# Substitutions in an antibody Fv against a Sulfobacillus YcfA-like protein

The surface covered by the starting Fv, on a YcfA-like protein from Sulfobacillus, combined hydrophobic side chains from helices and loops with a neighboring strand and an exposed proline-glutamine-histidine turn. All structures and binding changes here came from computation, and none was measured at the bench.

Target sequence: MTAREVLRKLKKLGFVIDHVSGSHYILIGPQHQRTVVPFHGSRDLRQGTLLAIIKQAQVSEEVFRQL

Starting Fv: VH: QVQLQESGPGLVKPSETLSLTCTVSGGSDSKVLVLWGWIRQPPGKGLEWIGSIFRYFPPQYNPSLKSRVTISVDTSKNQFSLKMNSMTAADTAVYYCARSEFKLGSGKIWRSLDYLQYWGQGTLVTVSS VL: QSALTQPPSVSGAPGQRVAISCTGSSANIGAGGYVHWYQQLPRTAPKLLIYGGDERESGVPDRFSGSQSGTSASLVITGLQPEDEADYFCQSYDRSSSQQVFGTGTKVTVL

Computed backbone of the complex, before any changes:
């Protein structure tokens, strides 16, 4: 799953970009949760990075992957 | 056109559990993020947030009530529920359910997804022996 | 402790301007939090007036306006009318306690 796909799914969940720091997108969700998406081109995110983003978003992995 | 209706007992004995249900009509589930909320108001006093559910996310609760409150959504019945254990006289209040429908991709409103658009009429719950 | 502070009451004659303050802290309004405003007519449910600091809900007259700066927000009613006699509550998210908080409420009296 690419960073672009992750950002699209986070937008569907009501997340907005708070700011960008270097190559990192800082997002705030509708329950005021914060998650960080590293954007390094079109490569797939590493599994550990993807799982950390989902955990910080406070959504189940099953729901996130099906968006 | 969204309408909310609270239902449940108006009288609860001390130490017992309150159960309320909120039913929505006219709501939309397509292309919106839905917020459900429970709010209460003791007679002659201000508003107190009990808890909320955003679609796709776990419930959030007022920290002072969290140990005895459970909220849940049954989407197949268009229902939003409140269960509050260990009721006391201090819990006597009008209980409101509320709902918001946030259209995804809208501009400024994405930073404000915690306001409550639609409110039920409220139901008075009295805790008395 | 986590309540937003509002004056208990304000009053004005018909046609006048009234302002209702909502004072918070660095943990709620001052954290870049947005303030929402509700009108509660006697014996009725609250009704959303203003969200996101300054956006009017559909059907709300333009004589209602909101603004916020620093740790405070304000609801202004111009051209005050008898039907504006109600209680008004602000709301914001409090980051320090992770909860939604309402203001203490302001009764508007039309003289």
């Amino acid at each position: 799953m690419t960073a672009r796909e992750v950002l699209r799914k986070l937008k569907k969940l009501g997340f907005v970009i708070d700011h960008v720091s270097g190559s990192h997108y800082i997002l705030i969700g509708p329950q005021h949760q914060r998650t960080v998406v590293p954007f390094h081109g079109s490569r797939d995110l590493r599994q550990g990075t993807l799982l950390a983003i989902i955990k910080q978003a406070q959504v189940s992995e099953e729901v996130f992957r099906q968006l | 056109q969204v309408q909310l209706q609270e239902s449940g007992p108006g009288l609860v004995k001390p130490s017992e559990t309150l159960s309320l249900t909120c039913t929505v009509s006219g709501g939309s589930d397509s292309k919106v993020l839905v917020l459900w909320g429970w709010i209460r108001q003791p007679p002659g006093k201000g508003l107190e947030w009990i808890g909320s559910i955003f679609r796709y996310f776990p419930p959030q609760y007022n920290p002072s009530l969290k140990s005895r409150v459970t909220i849940s959504v049954d989407t197949s019945k268009n229902q939003f529920s409140l269960k509050m254990n260990s009721m006391t006289a201090a819990d006597t209040a009008v209980y409101y359910c509320a709902r918001s429908e946030f259209k995804l991709g809208s501009g400024k409103i994405w930073r404000s997804l915690d306001y409550l658009q639609y409110w039920g009429q409220g139901t008075l719950v009295t805790v008395s022996s | 402790q986590s309540a937003l502070t509002q004056p208990p009451s304000v009053s004005g004659a018909p046609g006048q301007r009234v302002a209702i303050s909502c004072t918070g802290s660095s943990a709620n309004i001052g954290a870049g939090g947005y303030v929402h405003w509700y009108q509660q007519l006697p014996r009725t449910a609250p009704k959303l007036l203003i969200y996101g600091g300054d956006e009017r809900e559909s059907g709300v007259p333009d004589r209602f306006s909101g603004s916020q700066s620093g740790t405070s927000a304000s609801l202004v009613i111009t051209g005050l009318q008898p039907e504006d006699e109600a209680d008004y509550f602000c709301q914001s998210y409090d980051r320090s306690s992770s909860q939604q908080v309402f203001g203490t409420g302001t009764k508007v009296t039309v003289l």

Numbering ran sequentially along each chain, not by an antibody scheme. Residues labelled heavy or light belonged to the binder. Each mutant was built on, and compared with, the best design so far.

## 1. Heavy Phe54→Asp, heavy Phe57→Gln, light Tyr93→Leu

In CDR-H2, heavy Phe54 lay against target Pro30 and Gln31, while heavy Phe57 contacted both of those plus Leu13, Phe15, Gln58 and Val59. Light Tyr93, in CDR-L3, met target His32. The mutant underperformed badly in silico and could not be placed reliably. Putting polar groups on a largely hydrophobic patch was a plausible cause, though the substitutions were not separated.

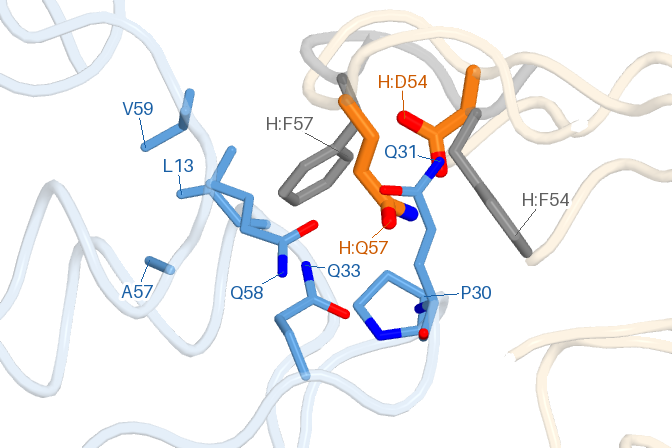
Heavy Phe57→Gln and Phe54→Asp overlaid on the earlier pose, with old side chains gray, new ones orange, and target residues including Leu13, Pro30 and Gln31 blue. In every panel, a dashed line is a polar contact in that particular model; the discussion ignores those that don't recur across predictions.

## 2. Heavy Leu33→Pro, Phe57→Tyr, Gly105→Ala

Heavy Leu33, in CDR-H1, touched target Pro30, heavy Phe57 occupied the hydrophobic patch, and heavy Gly105, in CDR-H3, had no stable partner. The predicted effect was negative. Heavy Tyr57 hydrogen-bonded to target Gln33 and the Ala57 backbone but left Leu13 and Phe15, so its hydroxyl may have drawn the ring toward polar partners. Heavy Pro33 met target Gly14 instead of Pro30, and heavy Ala105 stayed free.

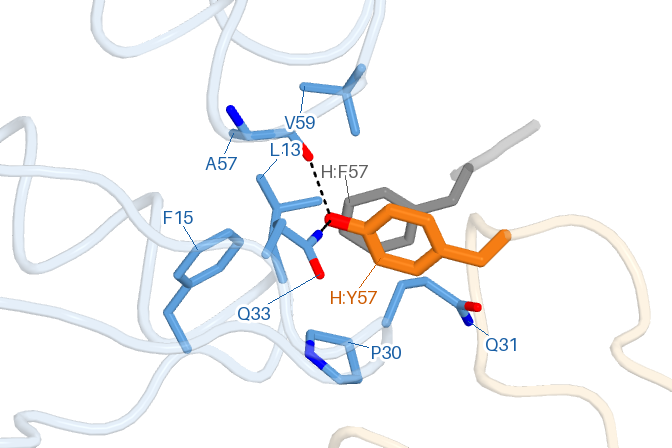
Heavy Phe57→Tyr among target Leu13, Phe15, Gln33 and Ala57.

## 3. Heavy Phe54→Leu, Pro58→Ser, Leu113→Phe

Heavy Phe54 and Leu113 both rested on target Pro30, and the heavy Pro58 backbone hydrogen-bonded to target Gln31. The combination was predicted to be tolerated, with no clear gain, and was not kept. Heavy Leu54 preserved the old contacts, heavy Phe113 added target Gly14, and heavy Ser58 only grazed target Gln31 and Gln58. Gains and losses may have cancelled.

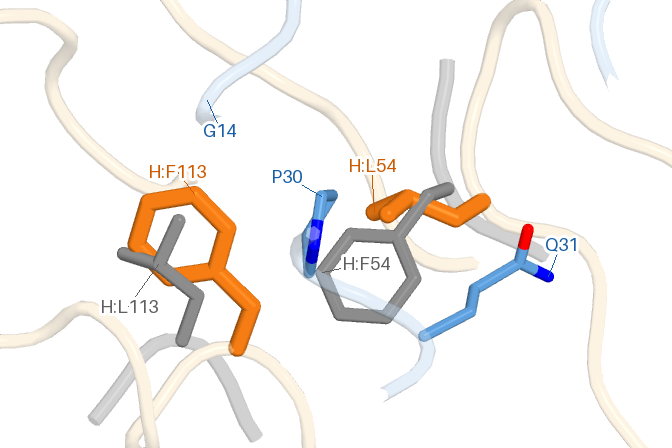
Heavy Phe54→Leu and Leu113→Phe beside target Gly14, Pro30 and Gln31.

## 4. Heavy Phe54→Leu

The ring lying on target Pro30 and Gln31 was now replaced on its own. This mutant outperformed the starting design in silico and became the best design so far. Leucine kept both contacts, while hydrogen bonds from heavy Pro58 to target Gln31 and heavy Asp114 to target His32 disappeared. The contacts did not explain the gain, although a smaller aliphatic side chain may have fitted the turn better.

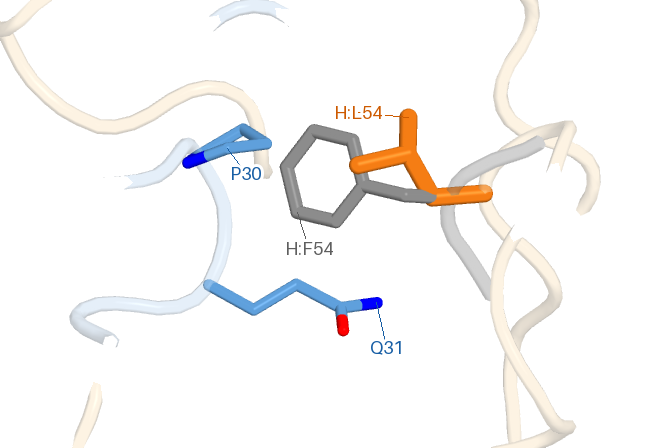
Heavy Phe54→Leu against target Pro30 and Gln31.

## 5. Heavy Phe57→Ile, heavy Ser112→Arg, light Tyr93→Thr

Heavy Phe57 spanned target Leu13, Phe15, Pro30, Gln31 and Val59. Target His32 lay against light Tyr93 and just within reach of heavy Ser112. The substitutions were predicted to be severely damaging, and no dependable pose emerged. Two aromatic contacts had been removed together, so the loss could not be assigned to either, or to the arginine.

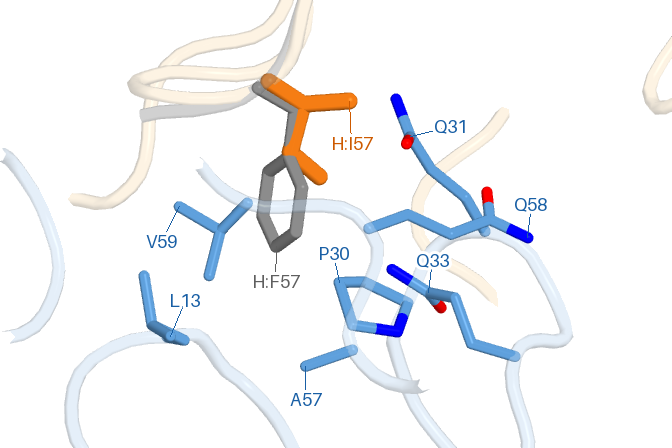
Heavy Phe57→Ile superimposed on the earlier pose near target Leu13, Pro30 and Val59.

## 6. Heavy Leu104→Val, heavy Ser112→Leu, light Tyr93→Trp

Heavy Leu104 leaned on target Lys12, while heavy Ser112 brushed target His32 and light Tyr93 lay against it. The mutant was expected to be a stronger binder, and all three substitutions were carried forward. Heavy Leu112 and light Trp93 both packed against the histidine, whereas heavy Val104 only skimmed target Lys11, Lys12 and Gly14. Fuller burial of the histidine ring may have helped, but no substitution was tested alone.

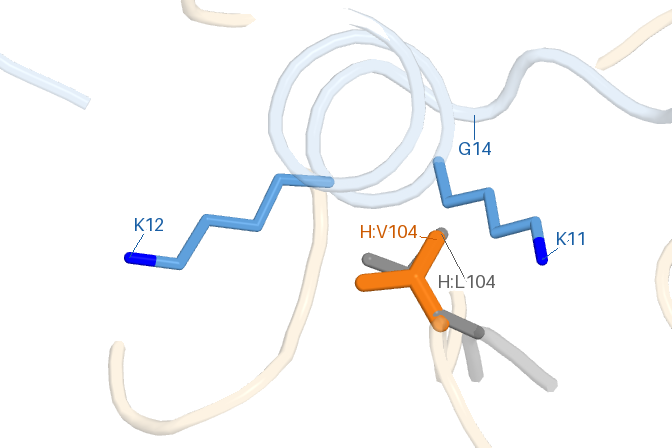
Heavy Leu104→Val near target Lys11, Lys12 and Gly14.

## 7. Heavy Phe57→Gly, heavy Val104→Leu, light Gln99→Ala

Heavy Phe57 still covered the patch around target Leu13 and Phe15, heavy Val104 lightly touched the region of target Lys12, and light Gln99 made no lasting contact. Predicted binding diminished sharply, leaving the complex without a trustworthy arrangement. The likeliest cause was glycine, which had no side chain to fill the space vacated by the ring.

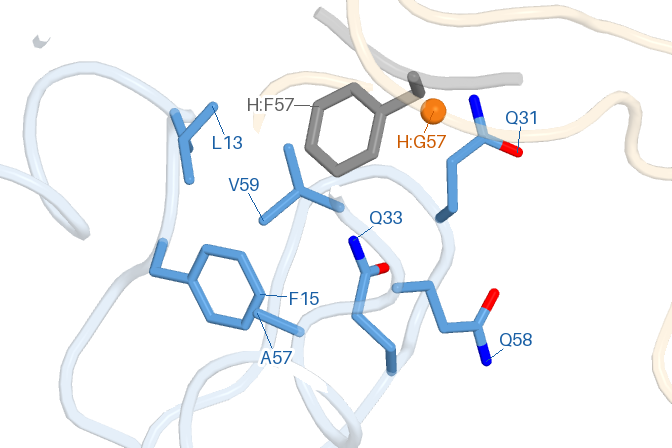
Heavy Phe57→Gly facing target Leu13, Phe15 and Val59.

## 8. Heavy Phe57→Ile

This single substitution exchanged the ring on target Leu13, Phe15, Pro30, Gln31 and Val59 for a branched aliphatic group. Its predicted effect was strongly negative, again with no reliable pose. Hydrophobicity alone was apparently insufficient, and the site seemed to need phenylalanine's reach and flat face. This substitution could by itself have accounted for mutant 5.

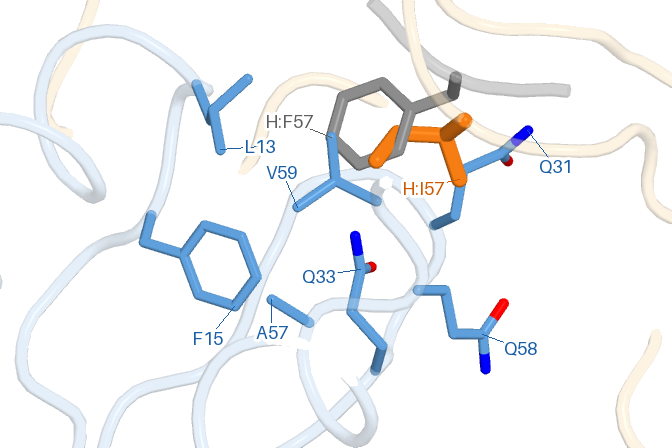
Heavy Phe57→Ile with target Leu13, Phe15 and Val59.

## 9. Heavy Leu33→Ser, Arg111→Met, Leu112→Ser

Heavy Leu33 now contacted target Leu13, and heavy Leu112 covered target His32. Heavy Arg111 formed a salt bridge with target Asp18 and lay along Ile28. A weaker binder was expected from this mutant. Heavy Ser33 lost contact, heavy Met111 merely grazed target Pro30, and heavy Ser112 hydrogen-bonded to that proline's backbone. The new bond probably could not repay the lost charge pair and packing.

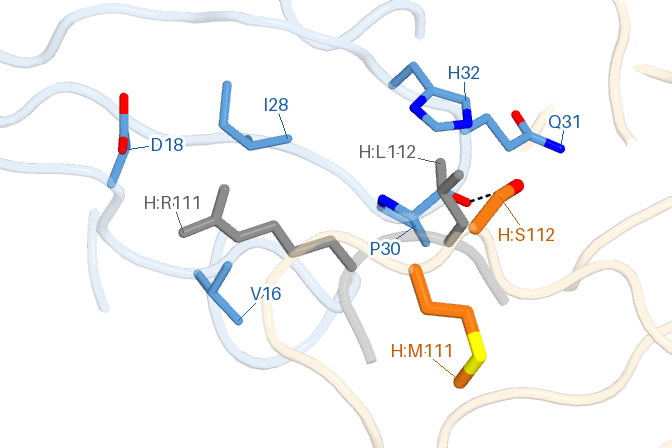
Heavy Leu112→Ser and Arg111→Met near target Asp18, Ile28, Pro30 and His32.

## 10. Heavy Phe57→Ile, Val104→Tyr, Leu112→Met

Heavy Phe57 sat in the hydrophobic patch, heavy Val104 at the edge near target Lys12, and heavy Leu112 on target His32. In silico the mutant underperformed by a wide margin, and its placement was uncertain. Isoleucine at heavy 57 had done the same alone, so little was learned about the tyrosine or methionine.

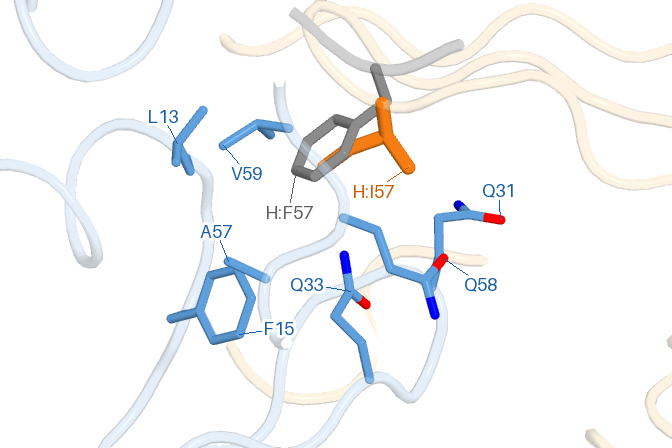
Heavy Phe57→Ile amid target Leu13, Phe15, Gln31 and Val59.

## 11. Heavy Leu33→Phe, Tyr56→His, Val104→Leu

Heavy Leu33 touched target Leu13, heavy Tyr56 bridged target Leu13, Val63 and Leu67, and heavy Val104 skimmed target Lys12 and its neighbors. The set was predicted to be highly damaging. Heavy Phe33 added target Gly14 and heavy Leu104 changed little, but heavy His56 retained only target Leu13. Its smaller, more polar ring probably suited this surface poorly. A backbone hydrogen bond between heavy Leu113 and target Pro30 was also lost.

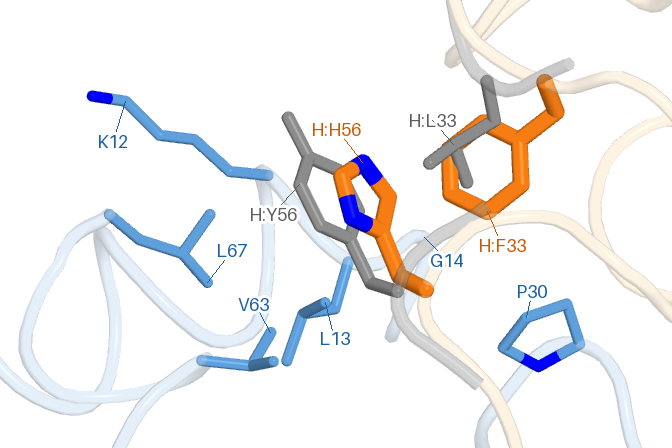
Heavy Tyr56→His and Leu33→Phe near target Leu13, Gly14, Val63 and Leu67.

## 12. Heavy Leu54→Phe

Heavy Leu54, lying on target Pro30 and Gln31, was returned to its starting identity. The reversion was predicted to diminish binding greatly. The ring touched only target Pro30, and heavy Leu113 lost both its packing and its backbone bond there, although heavy Pro58 and Gln60 formed new hydrogen bonds with target Gln31. The bulkier residue may have displaced CDR-H3 from the turn.

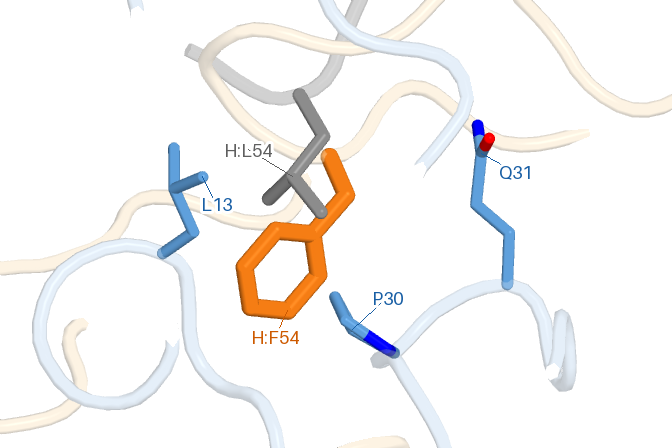
Heavy Leu54→Phe beside target Leu13, Pro30 and Gln31.

## 13. Heavy Pro58→Thr

Heavy Pro58 made only glancing contact with target Gln58. The predicted effect of replacing it was large and negative. Threonine hydrogen-bonded to the target Gln58 backbone, and further bonds appeared at target Gln31 and His32, but heavy Tyr56 left target Leu67. Proline's value may have lain in shaping the loop that presented the two aromatic residues.

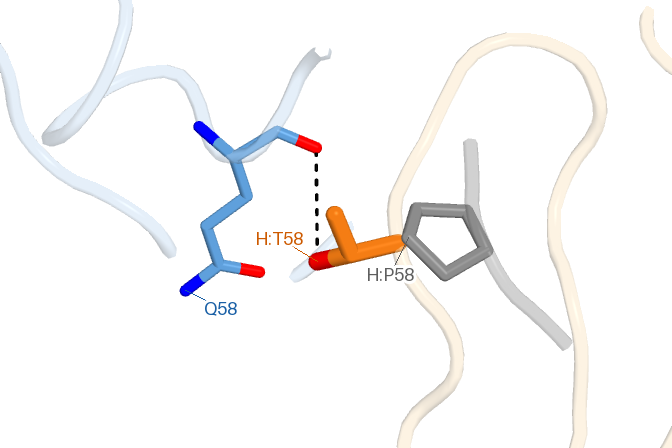
Heavy Pro58→Thr next to target Gln58.

## 14. Heavy Gln60→Ser

Heavy Gln60 hydrogen-bonded to target Gln31. With serine in its place, the Fv was expected to be a weaker binder. The new residue had no steady partner, and heavy Phe57 slipped off target Phe15. Serine was perhaps too short to reach the turn and support the neighboring packing.

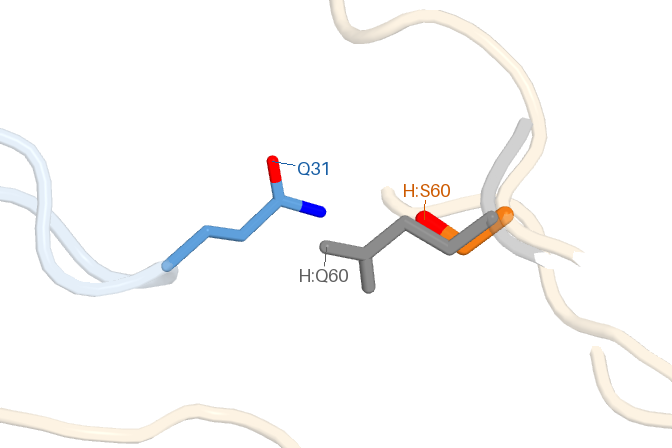
Heavy Gln60→Ser opposite target Gln31.

## 15. Heavy Leu54→Thr, Val104→Ile, Leu112→Tyr

Heavy Leu54 covered target Pro30 and Gln31, heavy Val104 brushed target Lys12, and heavy Leu112 met target His32. This mutant heavily underperformed in silico. Heavy Ile104 packed against the lysine, but heavy Thr54 kept only target Pro30, heavy Tyr112 had no stable contact, and heavy Leu113 lost its backbone bond. A poorer grip on the turn was the likely reason.

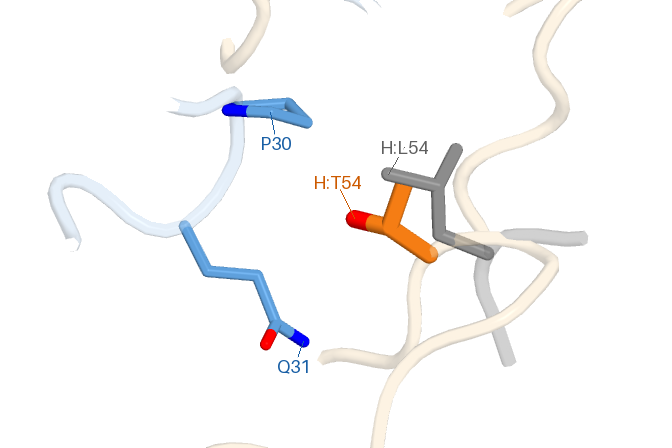
Heavy Leu54→Thr at target Pro30 and Gln31.

## 16. Heavy Leu54→Pro

The leucine against target Pro30 and Gln31 was the only residue changed. Proline was predicted to be very damaging. It preserved both contacts, yet heavy Tyr56 lost target Leu67 and heavy Leu113 lost its bond to target Pro30. Its shape and constrained backbone may have shifted how the surrounding loops settled.

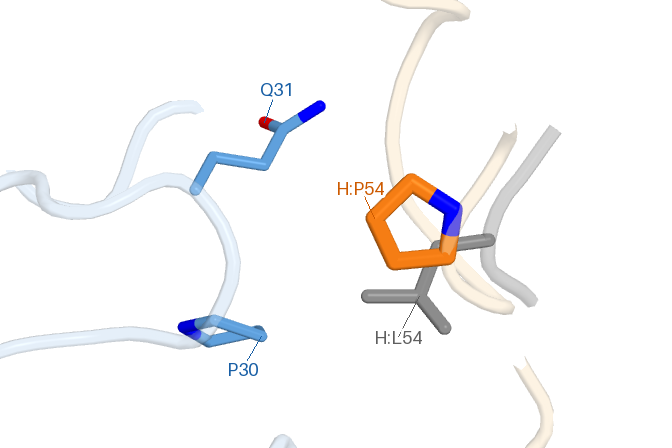
Heavy Leu54→Pro alongside target Pro30 and Gln31.

## 17. Heavy Gln60→Leu, Gly107→Arg, Leu112→Arg

Heavy Gln60 hydrogen-bonded to target Gln31, heavy Gly107 had no steady partner, and heavy Leu112 rested on target His32. Together the substitutions were predicted to boost binding, and they were kept. Heavy Arg107 lay on target Val16, while heavy Arg112 packed against target Gln31 and His32 and hydrogen-bonded to the Gln31 backbone. Heavy Leu60 only grazed target Gln31, so the glutamine's bond was apparently dispensable here. The arginines' long side chains may have supplied the gain, though neither was tested alone.

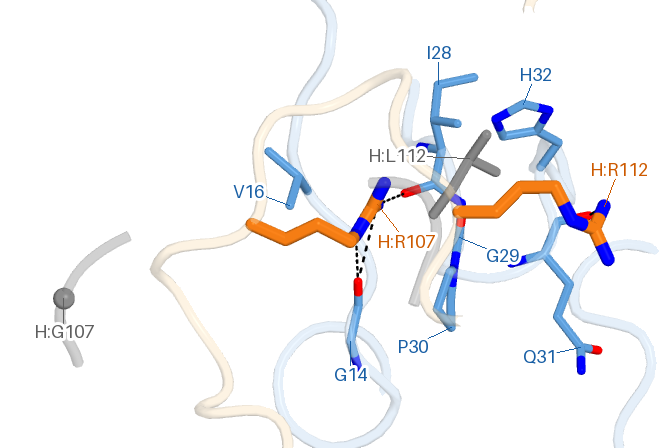
Heavy Leu112→Arg and Gly107→Arg near target Val16, Gln31 and His32.

## The resulting design

Mutant 17 was the best overall, with a confidently modelled interface, and was expected to be a much stronger binder than the start. It carried heavy Phe54→Leu, Gln60→Leu, Leu104→Val, Gly107→Arg and Ser112→Arg, plus light Tyr93→Trp.

Final Fv: VH: QVQLQESGPGLVKPSETLSLTCTVSGGSDSKVLVLWGWIRQPPGKGLEWIGSILRYFPPLYNPSLKSRVTISVDTSKNQFSLKMNSMTAADTAVYYCARSEFKVGSRKIWRRLDYLQYWGQGTLVTVSS VL: QSALTQPPSVSGAPGQRVAISCTGSSANIGAGGYVHWYQQLPRTAPKLLIYGGDERESGVPDRFSGSQSGTSASLVITGLQPEDEADYFCQSWDRSSSQQVFGTGTKVTVL

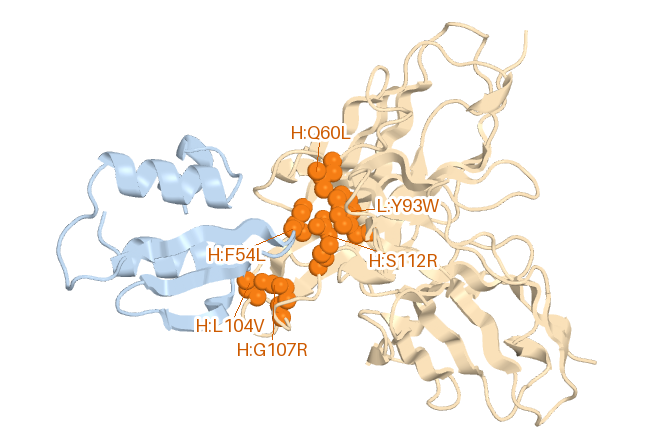
The whole final complex, with the target pale blue, the binder pale orange, and side chains that differ from the start as orange spheres.

## What this target wanted

The predictions favored two aromatics in CDR-H2: phenylalanine at heavy 57 on target Leu13, Phe15, Pro30 and Val59, and tyrosine at heavy 56 on target Leu13, Val63 and Leu67. Proline was preferred beside them at heavy 58.

Around target Pro30 they favored leucine at heavy 54, supported by heavy Leu33 and by heavy Leu113 with its backbone hydrogen bond. At heavy 112, leucine and then arginine, both able to cover target His32, appeared in improved combinations. Heavy Arg107, Ile109 and Trp110 supplied long or bulky side chains for target Val16 and Ile28, while heavy Val104 sufficed at target Lys12.

The predictions disfavored every tested mutant that replaced heavy Phe57, as well as phenylalanine or proline at heavy 54, threonine at heavy 58 and serine at heavy 60. Above all, they argued against trading hydrophobic fit for extra hydrogen bonds, which repeatedly appeared in mutants expected to bind more weakly.